# Minibinder replacements against E3 ubiquitin-protein ligase NRDP1

Target, NRDP1: MGYDMERFIGYVNEGLICCICRDVLQDPLQAPCEHAFCTSCIHGWLIHHNSCPEDRQFLDLCVLRPLYRYMRNDLNRLQLHCTNRGRGCEIVCSLESIDSHECDCEYTPIPCPNNACPVHVERRNLYNHVVVCEFRTRECPNGCGYVILGPEDAQHNCVAELRTELELLRVKCPR

Starting binder: SREAMRRRNAAASAAEKREALALFEELKKSGDEKDFRELRKLRKAGLKVAVSEEMVERMNEIYFDALLLQ

The predicted pose of the binder on its target:
Amino acid sequence: MGYDMERFIGYVNEGLICCICRDVLQDPLQAPCEHAFCTSCIHGWLIHHNSCPEDRQFLDLCVLRPLYRYMRNDLNRLQLHCTNRGRGCEIVCSLESIDSHECDCEYTPIPCPNNACPVHVERRNLYNHVVVCEFRTRECPNGCGYVILGPEDAQHNCVAELRTELELLRVKCPR
Amino acid sequence: SREAMRRRNAAASAAEKREALALFEELKKSGDEKDFRELRKLRKAGLKVAVSEEMVERMNEIYFDALLLQ
């Protein structure tokens, strides 16, 4: 499946557009007839077909080649918006560099690292969530030494646990 | 409970996918160029949220049949 056409700034050459999905080529493959496709698109097509979808010439997986070098260079130079534009990211960079940016983008939602927490927050907000997350480890506020490991563990009752220990002592040391 | 909410969300997602596939089938039967453009838009949106190979294959099968009619 190709990169969303609406992310790109300026003119996109028809040779850089997948003939199947009509978006900008992702993982491009080129047929001997010079038509180009995303790997996922042409692999899906060839499961039940044996021809180029554009010109019906015979096509097999084994004859697909990488995109011509000059076209590959033009593809990598295309300028596009970060996928997080809707969240406020104003970064525009080349297709070649966009994955590196998106790995570090402050607007990317990432999962909370606390065990069992289902929350996703934008990278820029991660610390503010983690320090108040109900799934963070914390000590019982009564100072009994018990470590609360999440919201399900909040039912901890210091008095009930102390009573249980005292009853065990009475059984082991009857007087 | 969080487990009950996860189950409801999964069921809703499955129903939405079945409705999307039914719409794909209806648009494919038309054979009209306007409906093919709509089918392409719906496939593009659906594949962005697809979570299973089965859904991807079914959407592609419908789309590829319509593509051959163009």

All structures and binding effects described here are computed predictions, not laboratory measurements.

## Round 1: tryptophan in place of Arg43

Arg43, in binder helix 2, only grazes target Met1, Ile20, Cys21 and Cys41. With tryptophan, predicted affinity is much higher, and this design becomes the current lead.

Trp43 rests against target Ile20 and Cys21, a largely nonpolar patch that probably suits a broad ring better than a charged chain. Binder Lys44 gains a hydrogen bond to the target's Cys21 backbone but loses its salt bridge to Asp4. Binder Lys48 reaches target Met1, binder Tyr63 stops leaning on target Ile20, and a like-charge approach between binder Arg40 and target Arg22 disappears.

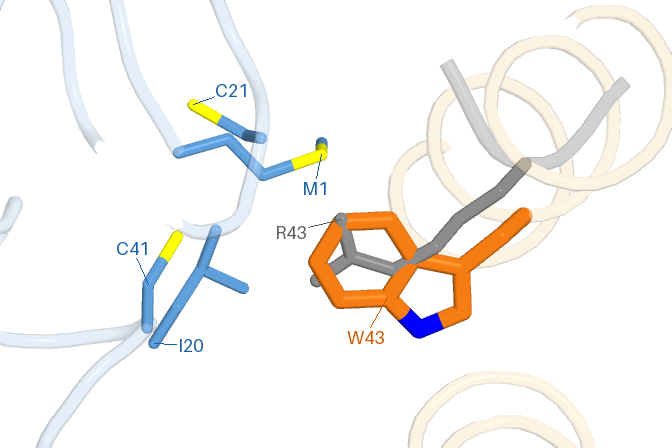
Tryptophan (orange) in place of Arg43 (gray), with target Met1, Ile20, Cys21 and Cys41 (blue). The close-ups each come from a single predicted structure, whose polar contacts are dashed; the text goes by what most predictions agree on, which may be fewer bonds.

## Round 2: phenylalanine in place of Trp43, arginine in place of Lys44

Trp43 covers target Ile20 and Cys21, while Lys44 touches target Met1, hydrogen-bonds to the Cys21 backbone and forms a salt bridge with Asp23. The pair is predicted to diminish binding sharply. No reliable bound arrangement emerges. Aromatic character and positive charge both survive, so size and shape may matter at one or both positions.

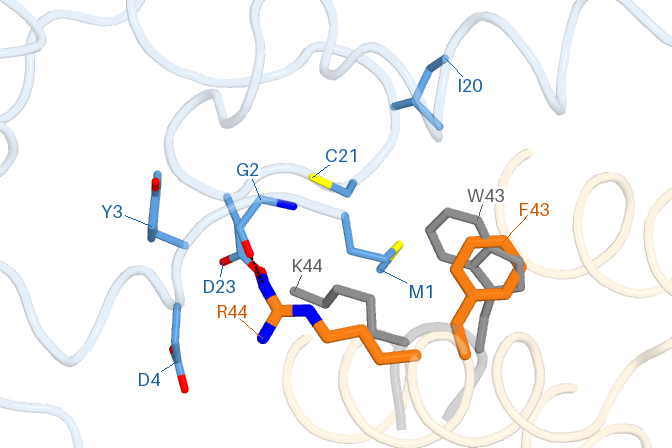
Phenylalanine in place of Trp43 and arginine in place of Lys44, near target Met1, Ile20, Cys21 and Asp23.

## Round 3: glutamate in place of Arg40, proline in place of Lys44

Arg40 lies against target Cys21 and Arg22, and Lys44 pairs with target Asp23. Predicted affinity is far lower than the current lead's, and the binder's placement is uncertain. Glutamate might complement target Arg22, but proline removes the salt bridge and could distort helix 2.

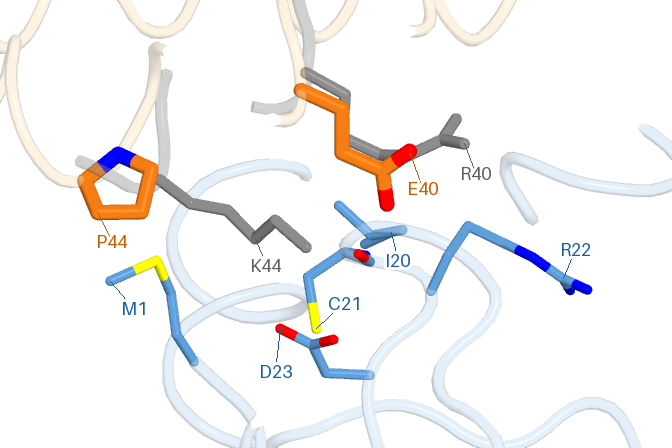
Glutamate in place of Arg40 and proline in place of Lys44, overlaid on the earlier pose near target Cys21, Arg22 and Asp23.

## Round 4: methionine in place of Trp43, tryptophan in place of Lys44

The outgoing residues both engage target Cys21, with Trp43 also meeting Ile20 and Lys44 meeting Met1 and Asp23. Predicted affinity drops steeply, leaving no dependable complex. Methionine offers less flat surface than tryptophan, and a ring at 44 cannot supply lysine's charge; either could be responsible.

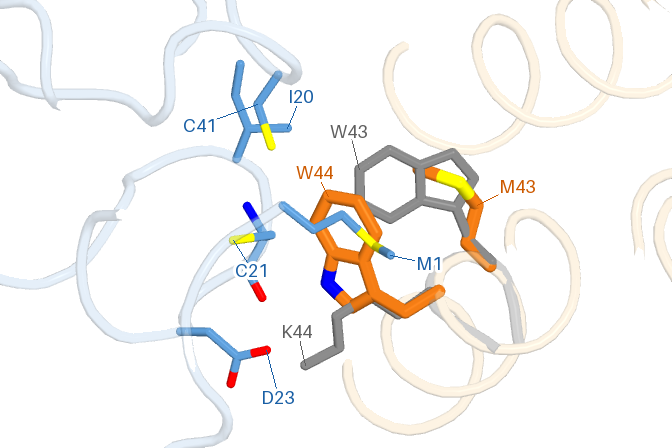
Methionine in place of Trp43 and tryptophan in place of Lys44, overlaid on the earlier pose near target Ile20, Cys21 and Asp23.

## Round 5: phenylalanine in place of Leu47, leucine in place of Phe64

Leu47, in helix 2, contacts target Met1. Phe64, in helix 3, sits on Gly44 and Trp45 of a target helix. Together the replacements are predicted to diminish binding greatly, and the docking becomes unclear. Glycine leaves room for a flat ring, which leucine may fill poorly, though extra bulk at 47 could also hurt.

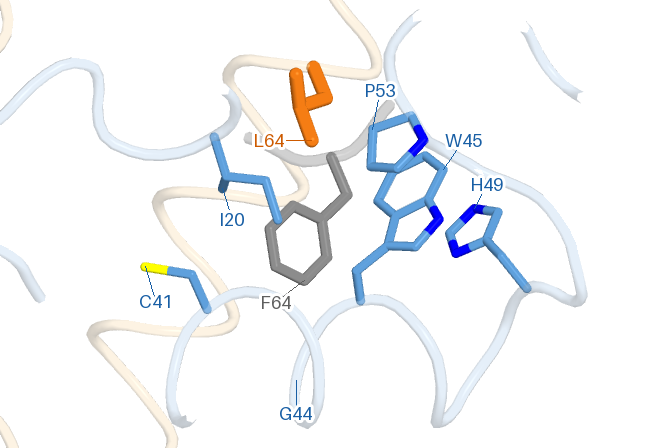
Leucine in place of Phe64, with target Gly44, Trp45 and His49.

## Round 6: leucine in place of Glu57, glutamate in place of Leu67

In helix 3, Glu57 just brushes target His48, whereas Leu67 nestles against target Ile20 and Trp45. Predicted affinity is much lower, with no trustworthy binding geometry. The cost of burying a charge between nonpolar side chains is a plausible cause, although neither replacement is tested alone.

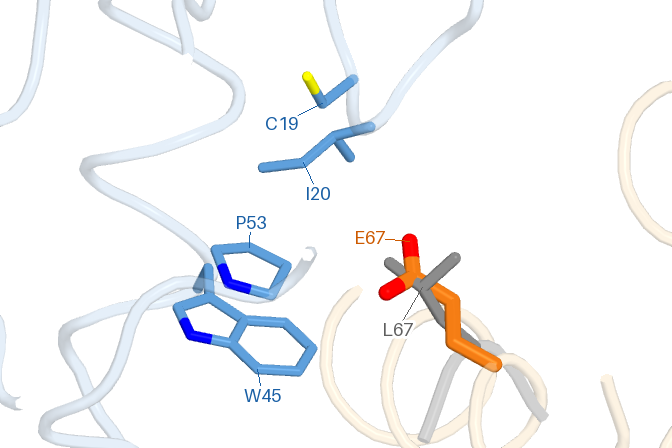
Glutamate in place of Leu67, overlaid on the earlier pose near target Ile20 and Trp45.

## Round 7: tyrosine in place of Arg40, leucine in place of Lys44

Arg40 meets target Cys21 and Arg22, and Lys44 makes polar links to target Cys21 and Asp23. This variant is predicted to bind far more weakly and finds no settled position. Leucine can form neither link, which may explain the loss, but tyrosine's share is unknown.

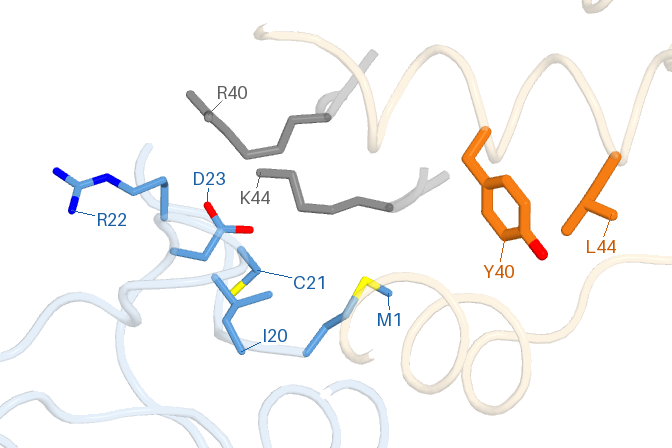
Tyrosine in place of Arg40 and leucine in place of Lys44, overlaid on the earlier pose near target Cys21, Arg22 and Asp23.

## Round 8: tyrosine in place of Leu68

Leu68, near the end of helix 3, touches target Trp45, and its backbone hydrogen-bonds to target Arg56. Predicted affinity is essentially unchanged, so the current lead keeps leucine. Tyr68 preserves both interactions and also reaches target His49. This position seems to have room for a ring without profiting from it.

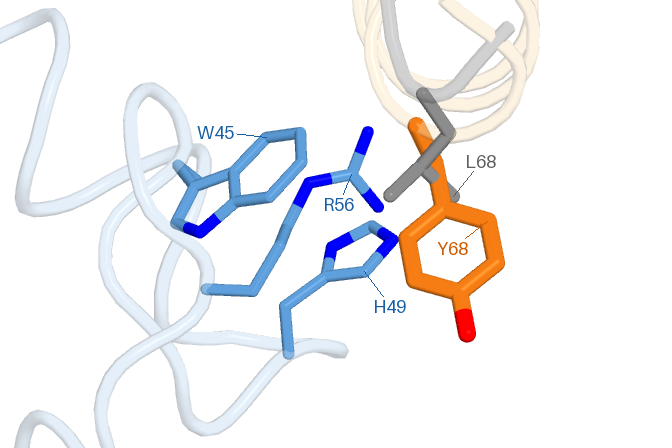
Tyrosine in place of Leu68, with target Trp45, His49 and Arg56.

## Round 9: tyrosine in place of Leu47, methionine in place of Phe64

Leu47 adjoins target Met1, and Phe64 covers target Gly44 and Trp45. Predicted affinity is again far lower, and the complex is poorly defined. As in round 5, a ring arrives at 47 while one leaves 64, so crowding at the former cannot be separated from lost coverage at the latter.

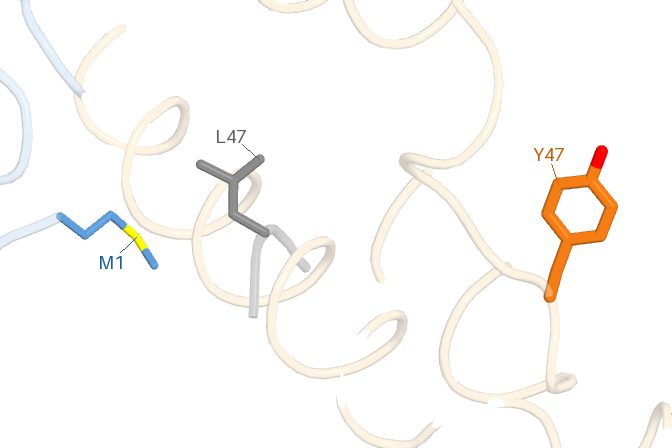
Tyrosine in place of Leu47, overlaid on the earlier pose beside target Met1.

## Round 10: isoleucine in place of Leu23, glutamate in place of Arg58

Neither Leu23 in helix 1 nor Arg58 in helix 3 has a lasting target contact. The pair is predicted to boost binding, and both replacements join Trp43 in the current lead.

The new residues also stay off the interface. Binder Lys44 and Tyr63 now press against target Cys21 and Ile20 respectively, while binder Leu67 leaves Ile20. A subtle shift of the helices is possible, but the contacts give no clear explanation.

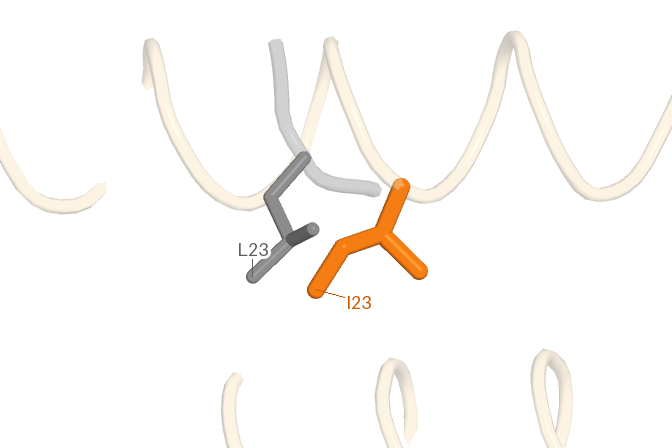
Isoleucine in place of Leu23, with the old binder overlaid on the new pose and no target residue nearby.

## Round 11: methionine in place of Trp43, isoleucine in place of Leu67

Trp43 lies on target Ile20 and Cys21. Leu67 touches target Trp45, with a backbone hydrogen bond to target Arg56. A large fall in predicted affinity follows, and no credible arrangement remains. Both positions stay hydrophobic, so losing the broad ring, or branching closer to the backbone at 67, may spoil the fit.

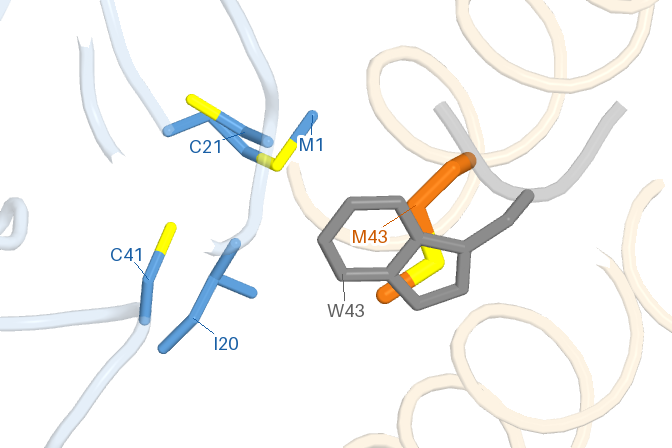
Methionine in place of Trp43, with target Met1, Ile20, Cys21 and Cys41.

## Round 12: threonine in place of Ile23, arginine in place of Glu54

Ile23 and Glu54, in helices 1 and 3, make no consistent target contact. Predicted affinity is lower, and the current lead stands. Neither new residue engages the target, and binder Leu67 regains target Ile20, so contacts do not explain the decline. Polar threonine might support the binder's fold less well.

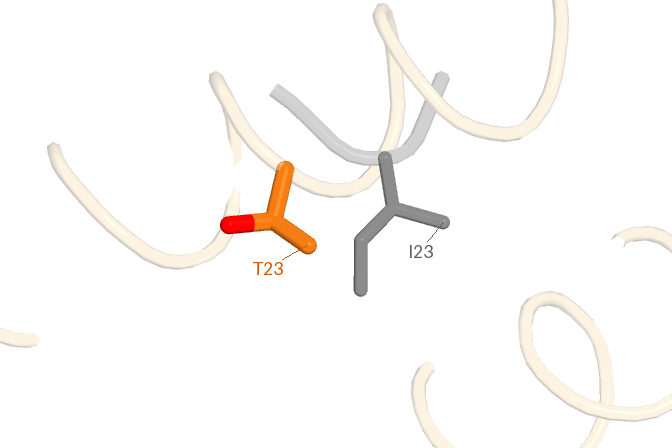
Threonine in place of Ile23, with the old binder overlaid on the new pose and no target residue nearby.

## Round 13: tryptophan in place of Phe64, asparagine in place of Leu67

Phe64 and Leu67 flank target Trp45, with Phe64 also over target Gly44. The replacements are predicted to diminish binding severely, leaving the binder's location in doubt. Tryptophan may be too large here, or asparagine too polar.

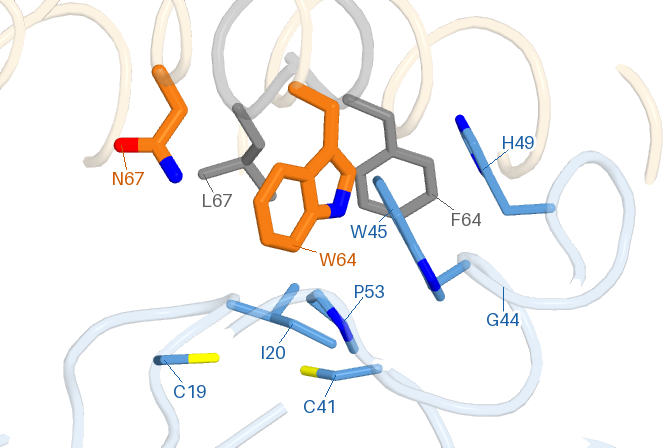
Tryptophan in place of Phe64 and asparagine in place of Leu67, near target Ile20, Gly44 and Trp45.

## Round 14: isoleucine in place of Phe64, phenylalanine in place of Leu67

The same two residues, both against target Trp45, now trade aromatic and aliphatic character. Predicted affinity is much lower, without a convincing complex. The pair remains nonpolar, suggesting that this surface needs particular shapes in particular places.

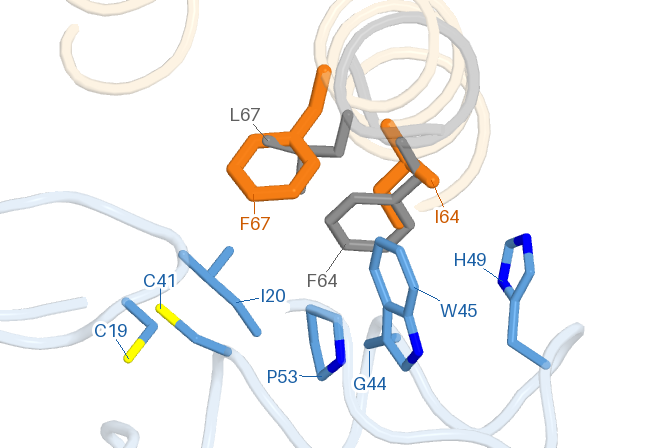
Isoleucine in place of Phe64 and phenylalanine in place of Leu67, near target Ile20, Gly44 and Trp45.

## Round 15: leucine in place of Glu16, phenylalanine in place of Leu27

Glu16 and Leu27, both in helix 1, have no persistent target contact. Predicted affinity is higher, and the current lead takes both replacements.

Neither new side chain settles on the target. Binder Leu67 returns to target Ile20, but that also accompanies the decline in round 12 and cannot alone explain the gain. An effect on the binder's own fold is conceivable.

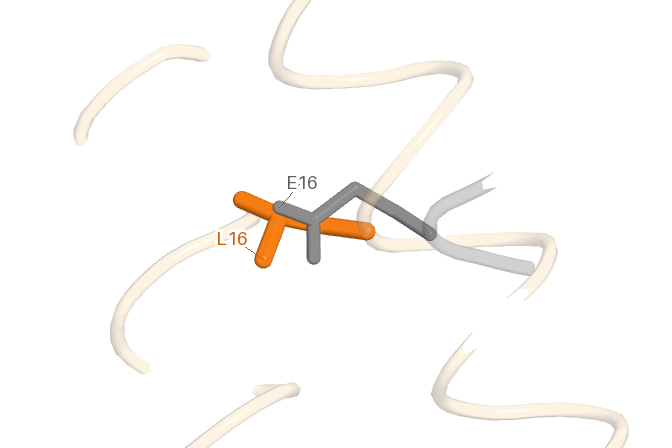
Leucine in place of Glu16, with no target residue close enough to show.

## The resulting design

The best design overall: SREAMRRRNAAASAALKREALAIFEEFKKSGDEKDFRELRKLWKAGLKVAVSEEMVEEMNEIYFDALLLQ

It carries Leu16, Ile23, Phe27, Trp43 and Glu58. Its predicted affinity is far higher than the starting binder's, and its interface is modelled with confidence.

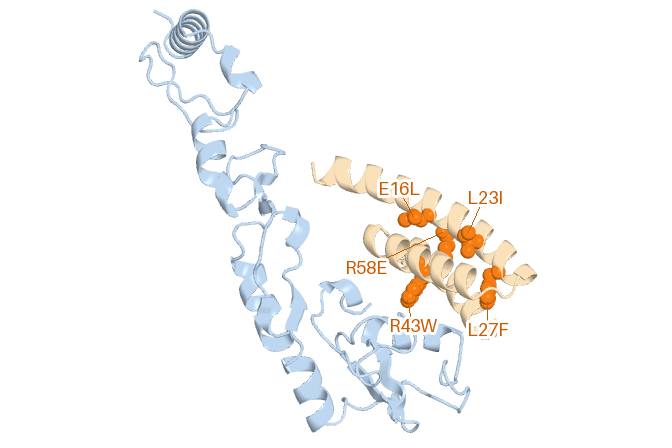
The final complex, with the target pale blue, the binder pale orange and the side chains that differ from the start as orange spheres.

## What NRDP1 wants from a binder

On binder helix 2, the predictions favor tryptophan at 43 over target Ile20 and Cys21, the only gain traced to a single replacement. They also favor lysine at 44, linking to the target's Cys21 backbone and Asp23. Binder Arg40 lies along target Arg22, Leu47 meets target Met1, and Lys48 pairs with target Asp4.

On helix 3, the favored pattern is Tyr63 hydrogen-bonding to the target's Ile20 backbone, Phe64 over target Gly44 and Trp45, and Leu67 between target Ile20 and Trp45. Position 68 accepts leucine or tyrosine.

The predictions argue against shrinking Trp43, replacing Lys44 or Phe64, putting rings at 47, and adding polarity or changing shape at 67, though all these warnings come from paired replacements. Positions away from the interface can also raise or lower predicted affinity, for reasons the contacts leave open.